# Nanobody variants at the surface of Neisseriaceae RodA

The starting design is a 125-residue nanobody that sits with its CDR3 loop along an acidic strand of the target, rod shape-determining protein RodA from Neisseriaceae. All structures and outcomes described here come from computation, not from experiment.

Target sequence: MQIDEIRDKQGLWIEEIDTGVIMVNGQQYIRPVCITTTEVLPLDKNAAEELTIEDFTQAMQEQPEVILIGTGSKHVFIHPRLTAQLAAKGIGVESMTTAAACRTFMVLRSEGRAVWAWLWPLTEEY

Starting nanobody: EVQLVESGGGLVQPGGSLRLSCAASGFTFSDYYQSWVRQAPGKGLEWIGKIIPSGFALYNPSLKSLVTISRDNSKNTLYLQMNSLRAEDTATYYCARRRRRIRIGTGETEYTEYWGQGTTVTVSS

Predicted starting complex, target first:
């Protein structure tokens, strides 16, 4: 799935989520994504626990105020070492469920804050 | 009225292939996500996969190499292609229209499910 067409300086907004799907600017995403100020980028990590500092190289260069990590249907804590490394660079990090991350992202965007989000879609429950 | 009718089940030998169909009516099929779910005898429901209107499919990782989901919006039909079948794939296979949507602006949730009656697949030598 190609997502480069969604580089819009007027901003990215998250409209809804469904099991396995995240809708951003009218486009459906069926895999984990990183939402920056201007881009929606695919993620190759199956779960938030797989994140390392190398996954944040672009964020450390571009310096968002806060990174939200939506860990899917259930909240998963991010290793404190990773959070501390980003905090040392002035970047706040908050992990939460994907639904909460989407809501928080939209609130912070409406306040004009520089927020990025790493989002894992909700999983099927059977 | 929403109707989903599965067909194509039957007896197949281990290693064989089978394609199931689901005929949909009573709604605008091209607007909806569609799912395949199965239930082995004495077991719980197991999600196989979901397909969105554009034709992209999401799969249960444990089944991804064995199945392919497709749709034909002009015929209101959902398909499940199964290959390299094993005895453990013996189950009743259901077509379902499931929605668990959360609207971000309001926090409202929408949960609906419609299920077919199922078609039985038996994998036996």
């Amino acid at each position: 799935m190609q997502i480069d067409e969604i580089r819009d300086k007027q901003g990215l907004w998250i409209e809804e989520i469904d099991t396995g799907v995240i809708m951003v600017n009218g486009q459906q995403y069926i895999r984990p994504v990183c939402i920056t100020t201007t881009e929606v980028l695919p993620l190759d990590k199956n779960a938030a626990e797989e994140l390392t500092i190398e996954d944040f190289t672009q964020a450390m260069q571009e310096q968002p105020e806060v990174i939200l990590i939506g860990t899917g249907s259930k909240h998963v804590f991010i290793h404190p070492r990773l959070t501390a490394q980003l905090a040392a660079k002035g970047i706040g990090v908050e992990s939460m469920t994907t639904a909460a991350a989407c809501r928080t992202f939209m609130v912070l965007r409406s306040e004009g804050r520089a927020v990025w989000a790493w989002l894992w879609p909700l999983t099927e429950e059977y | 009225e929403v109707q989903l009718v599965e067909s194509g089940g039957g007896l197949v030998q281990p290693g064989g292939s089978l394609r199931l169909s689901c005929a949909a009516s009573g709604f605008t099929f091209s607007d909806y996500y569609q799912s395949w779910v199965r239930q082995a005898p004495g077991k719980g429901l197991e999600w196989i996969g979901k397909i969105i209107p554009s034709g992209f499919a999401l799969y249960n990782p444990s089944l991804k190499s064995l199945v392919t989901i497709s749709r034909d919006n002009s015929k209101n039909t959902l398909y499940l292609q199964m290959n390299s079948l094993r005895a453990e794939d013996t189950a009743t296979y259901y077509c379902a229209r499931r929605r668990r949507r959360i609207r971000i602006g309001t926090g409202e949730t929408e949960y609906t499910e419609y299920w077919g009656q199922g078609t039985t697949v038996t994998v036996s030598s």

Numbering is sequential along each chain rather than by an antibody scheme. The CDR3 backbone hydrogen-bonds to target Glu15, Ile17 and Asp18, while binder Ile104 lies between that strand and a helix. CDR1 and CDR2 cover a patch running from target Asp18 to Ile30, and framework residues gather around target Tyr126. Each mutant is compared with its parent, the best design up to that point.

## The CDR3 arginines

The first mutant combines A57L in CDR2 with R98Q in CDR3 and ranks lower. In the parent, Arg98 forms a salt bridge with target Glu124 and both hydrogen-bonds to and rests against Tyr126, whereas Ala57 has no stable contact. The mutant cannot be placed reliably, and neither mutation can be blamed alone.

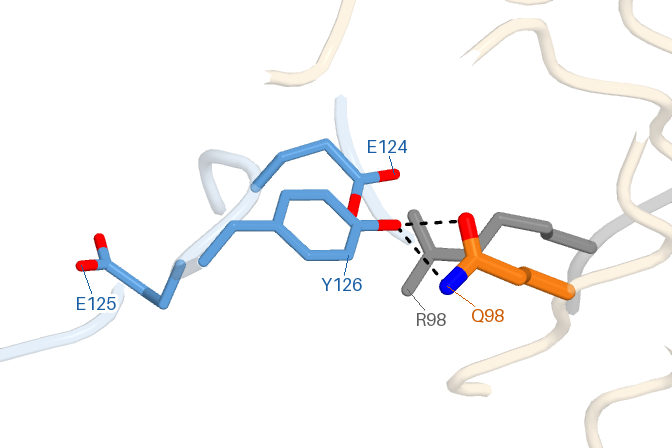
R98Q near Glu124 and Tyr126, with the old side chain gray, the new one orange and target residues blue. These views use one predicted model apiece and draw its polar contacts as dashes; only those that persist from model to model count as bonds in the text.

With R100Y and R101Y together, predicted binding is much weaker. The arginines had paired with target Glu125 and Glu16, respectively. Removing two positive charges beside an acidic surface may be costly, but there is no dependable structure to confirm this.

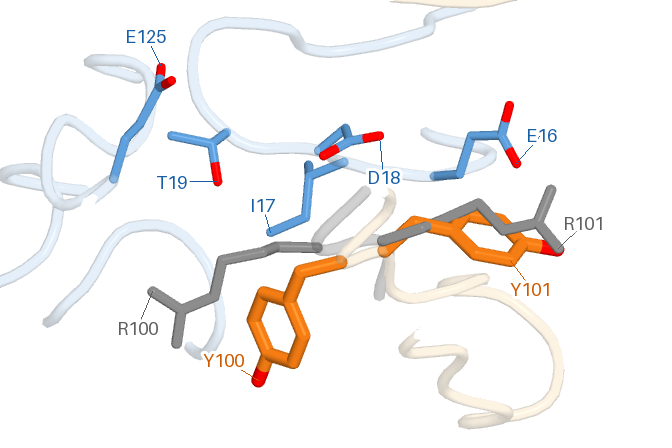
R100Y and R101Y beside target Glu16, Asp18 and Glu125.

R98I leaves the ranking about level. Isoleucine gives up the salt bridge and hydrogen bond but still leans on target Tyr126, which gains a hydrogen bond from binder Arg100. These contacts may offset the loss. The starting design remains the parent.

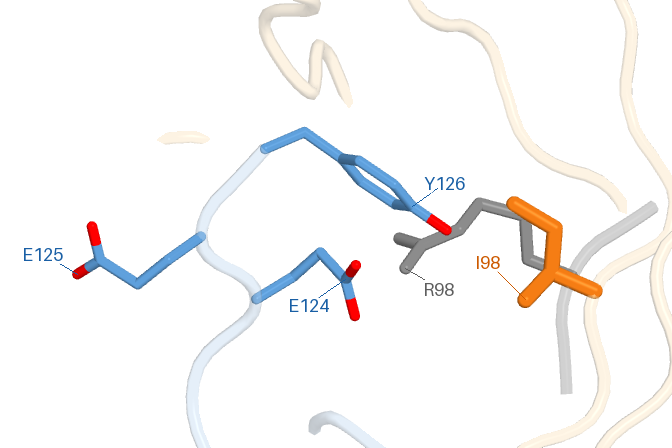
R98I with target Glu124, Glu125 and Tyr126.

## CDR3 along the strand and helix

G105L is predicted to improve binding and is carried forward. Glycine only grazes target Glu15, whereas leucine reaches target Ile3 and the helix residue Met106. The gain plausibly comes from covering nonpolar surface that glycine, lacking a side chain, leaves open.

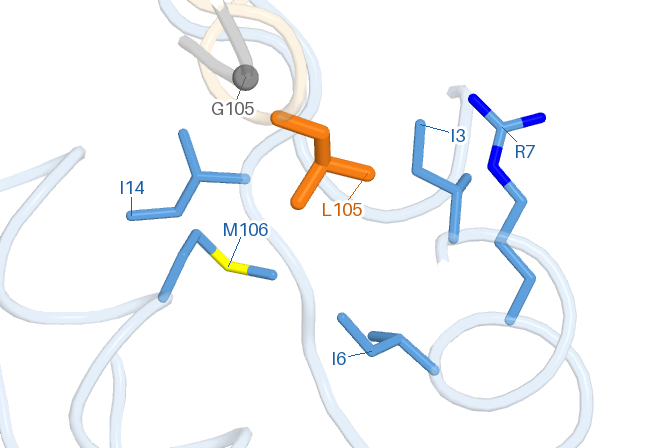
G105L among target Ile3, Ile14 and Met106.

On this parent, R101Y makes little difference to predicted binding and is not retained. Tyrosine trades the salt bridge to target Glu16 for packing against Glu16 and Asp18. Elsewhere, binder Tyr33 and Lys50 lose some contacts while Ile52 picks up target Gln28, so gains and losses may cancel.

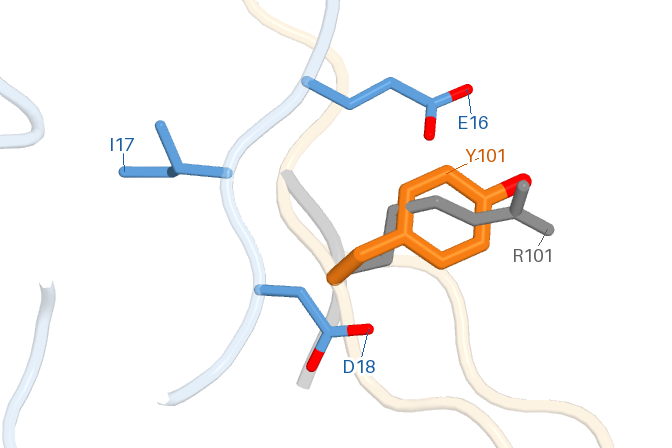
R101Y alongside target Glu16, Ile17 and Asp18.

Pairing R103S with the reversion L105G makes the modelled interaction far weaker. The mutations remove a salt bridge to target Glu16 and the leucine that meets Ile3 and Met106, and no trustworthy pose emerges. Losing leucine probably explains part of the drop; the serine is not tested separately.

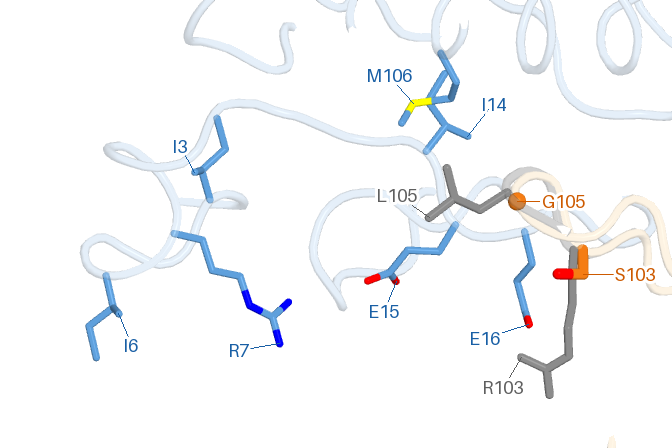
R103S and L105G near target Ile3, Glu16 and Met106.

The T106Y mutant ranks far lower. Binder Thr106 has no persistent target contact and the mutant's placement is uncertain, so contacts do not explain the result. A bulky ring may be incompatible with the loop's shape.

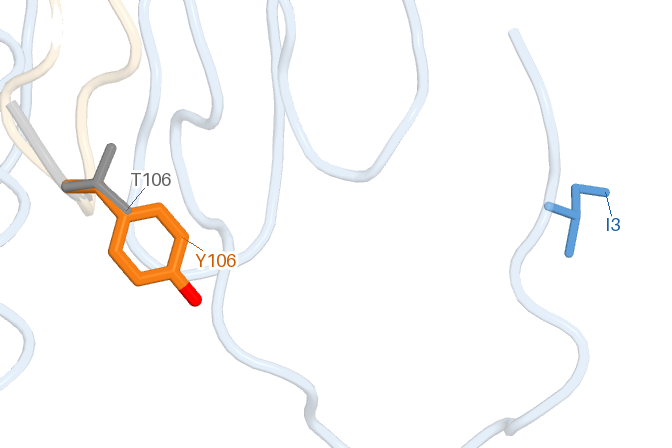
T106Y near target Ile3.

## The base of CDR3

Q34M in CDR1 and R100Y in CDR3 together make predicted binding much stronger, and both enter the parent. Residue 34 makes no lasting target contact in either form. Tyr100 keeps the backbone hydrogen bond to target Asp18 and adds packing on Thr19, which also gains a hydrogen bond from binder Lys50. Binder Tyr33 loses its hydrogen bond to target Gln28, and binder Arg103 its salt bridge to Glu16. Credit belongs to the pair, and the poor showing of R100Y alongside R101Y suggests that context matters.

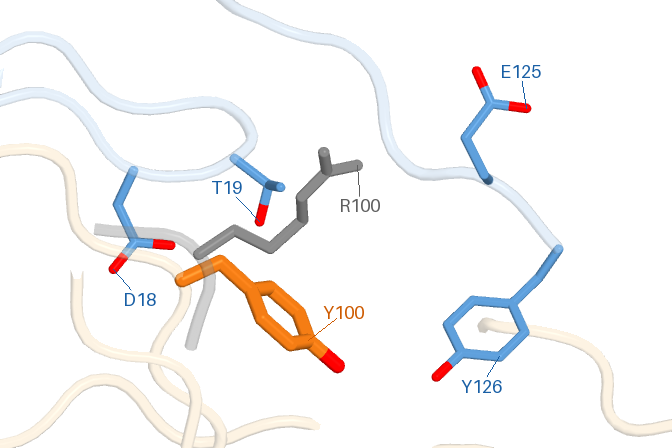
R100Y beside target Asp18, Thr19 and Tyr126.

R98V is predicted to impair binding severely. Valine cannot reproduce arginine's polar bonds to target Glu124 and Tyr126, and the complex is no longer modelled with confidence. Since isoleucine is tolerated in the starting design, lost charge is an incomplete explanation; valine's smaller size or the absence of Arg100 as a substitute partner for Tyr126 may contribute.

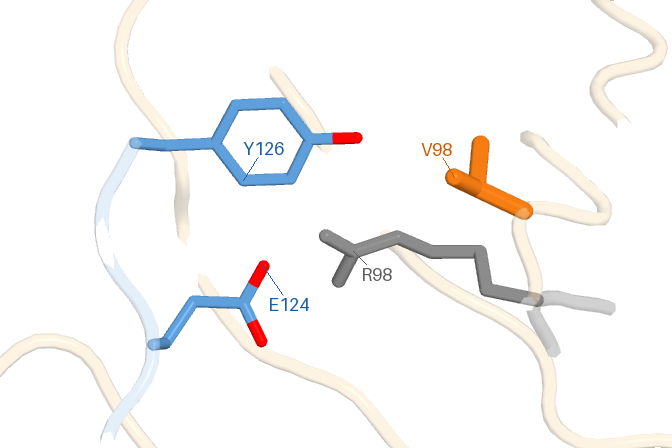
R98V with target Glu124 and Tyr126.

The modelled interaction gets much weaker with Y100L. The backbone bond to target Asp18 survives, but packing on Thr19 disappears, and binder Lys50 loses a hydrogen bond to Thr19 and its salt bridge to Glu124. Although binder Tyr33 and Phe56 regain contacts, leucine appears unable to support this polar cluster as tyrosine does.

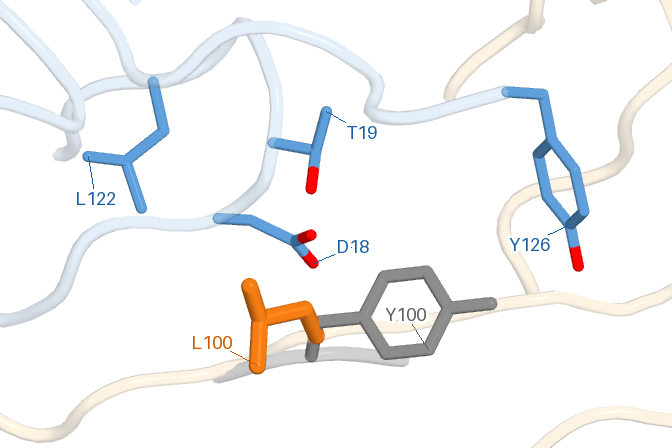
Y100L among target Asp18, Thr19, Leu122 and Tyr126.

## Loop contacts around target Ile17, Val21 and Ile30

F56D in CDR2 ranks higher and becomes the parent. Both side chains merely brush target Ile30, so the contacts offer no clear reason. Aspartate may simply suit a position at the interface rim better than a large hydrophobic ring.

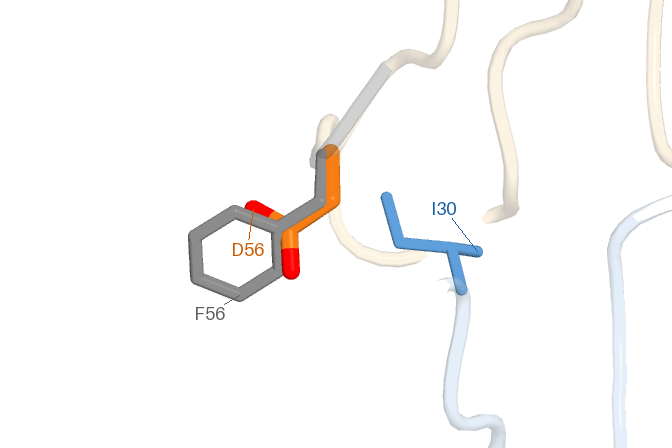
F56D next to target Ile30.

Predicted binding is essentially unchanged by I102T in CDR3, and the parent is kept. Threonine loses side-chain packing on target Ile17 but preserves the backbone hydrogen bond to it, while binder Asp56 gains contacts with target Ile30 and Arg31. The backbone pairing may matter more here than the side chain.

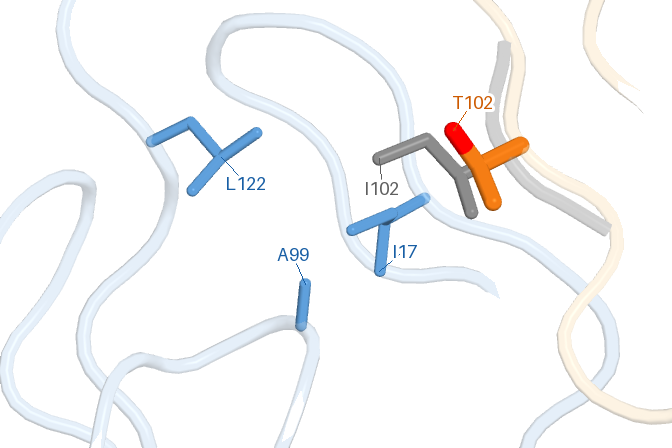
I102T near target Ile17, Ala99 and Leu122.

Y33L in CDR1 sharply weakens the modelled interaction. Tyrosine lies against target Asp18, Val21 and Gln28, whereas leucine scarcely reaches Thr19 and Val21. Binder Lys50 also loses its bonds to Asp18 and Thr19, suggesting that the ring helps organize its neighbours. New CDR2 contacts with target Ile30 and Arg31 do not make up the difference.

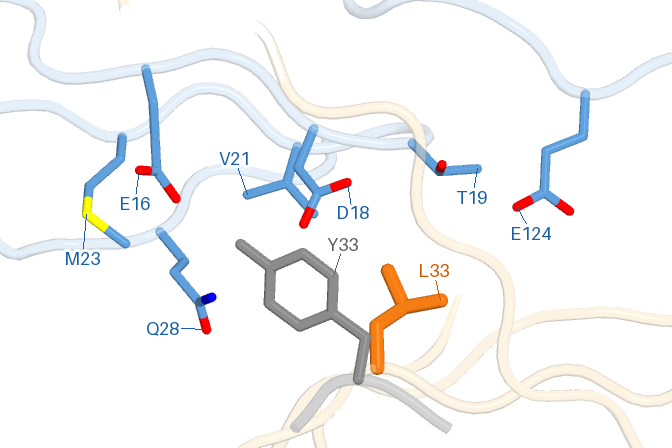
Y33L facing target Asp18, Thr19, Val21 and Gln28.

A mutant carrying D56I in CDR2 and G107Q in CDR3 ranks lower. Both new side chains make fuller contact, with target Ile30 and Arg103 respectively, yet binder Tyr33 leaves target Gln28 and binder Arg98 loses its hydrogen bond to Tyr126. Added local packing may come at a cost elsewhere, though the two mutations cannot be separated.

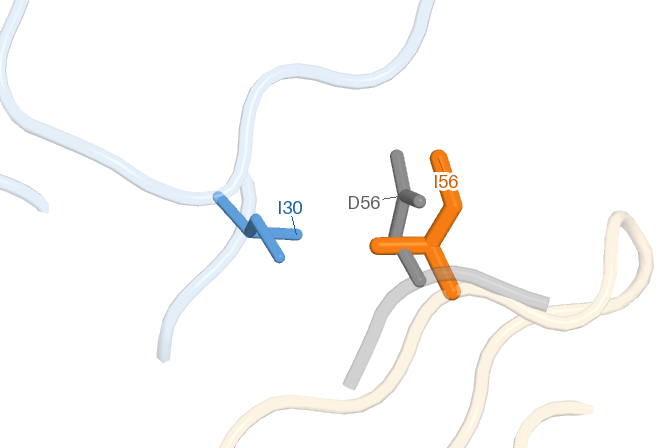
D56I next to target Ile30.

With Y33A, predicted binding is weaker. Alanine keeps none of the ring's contacts, and binder Lys50 again loses its salt bridge to target Asp18 and a hydrogen bond to Thr19. Together with the leucine mutant, this suggests that the site favors tyrosine's reach and flat shape.

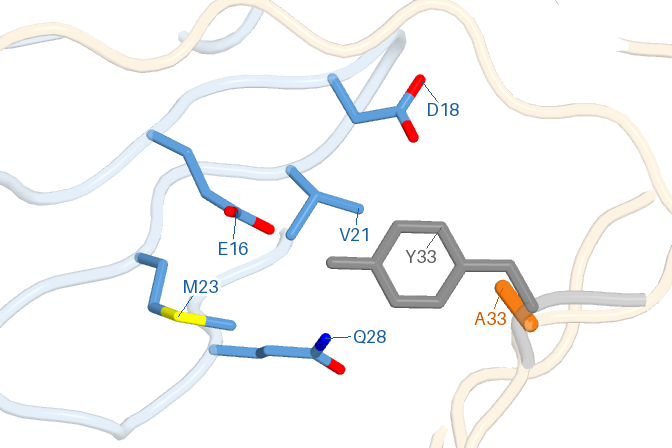
Y33A facing target Asp18, Val21 and Gln28.

## The interface as a whole

The best design of the series carries Q34M, F56D, R100Y and G105L, and ranks far above the start.

Its sequence: EVQLVESGGGLVQPGGSLRLSCAASGFTFSDYYMSWVRQAPGKGLEWIGKIIPSGDALYNPSLKSLVTISRDNSKNTLYLQMNSLRAEDTATYYCARRRYRIRILTGETEYTEYWGQGTTVTVSS

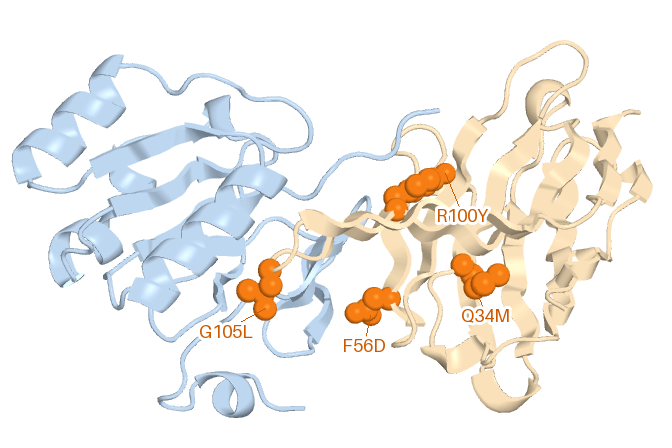
The final complex, with the target pale blue, the binder pale orange and side chains that differ from the start as orange spheres.

The predictions favor a CDR3 whose backbone pairs with the target's Glu15–Asp18 strand, with hydrophobic Ile104 and Leu105 against target Met106. Binder Lys50, Arg98 and Arg99 supply positive charge to the acidic surface, Ile52 and Leu58 cover target Ile30, and framework Leu45 and Trp47 meet target Tyr126. Of these, only positions 98 and 105 are varied, so the other roles rest on modelled contacts alone.

The preferred binder has tyrosine at 33, tyrosine at 100 in company with Met34, and aspartate rather than phenylalanine at 56. Position 101 tolerates tyrosine and 102 tolerates threonine. The predictions disfavor aliphatic replacements for the two preferred tyrosines, valine at 98, tyrosine at 106, and replacing both Arg100 and Arg101 with tyrosine.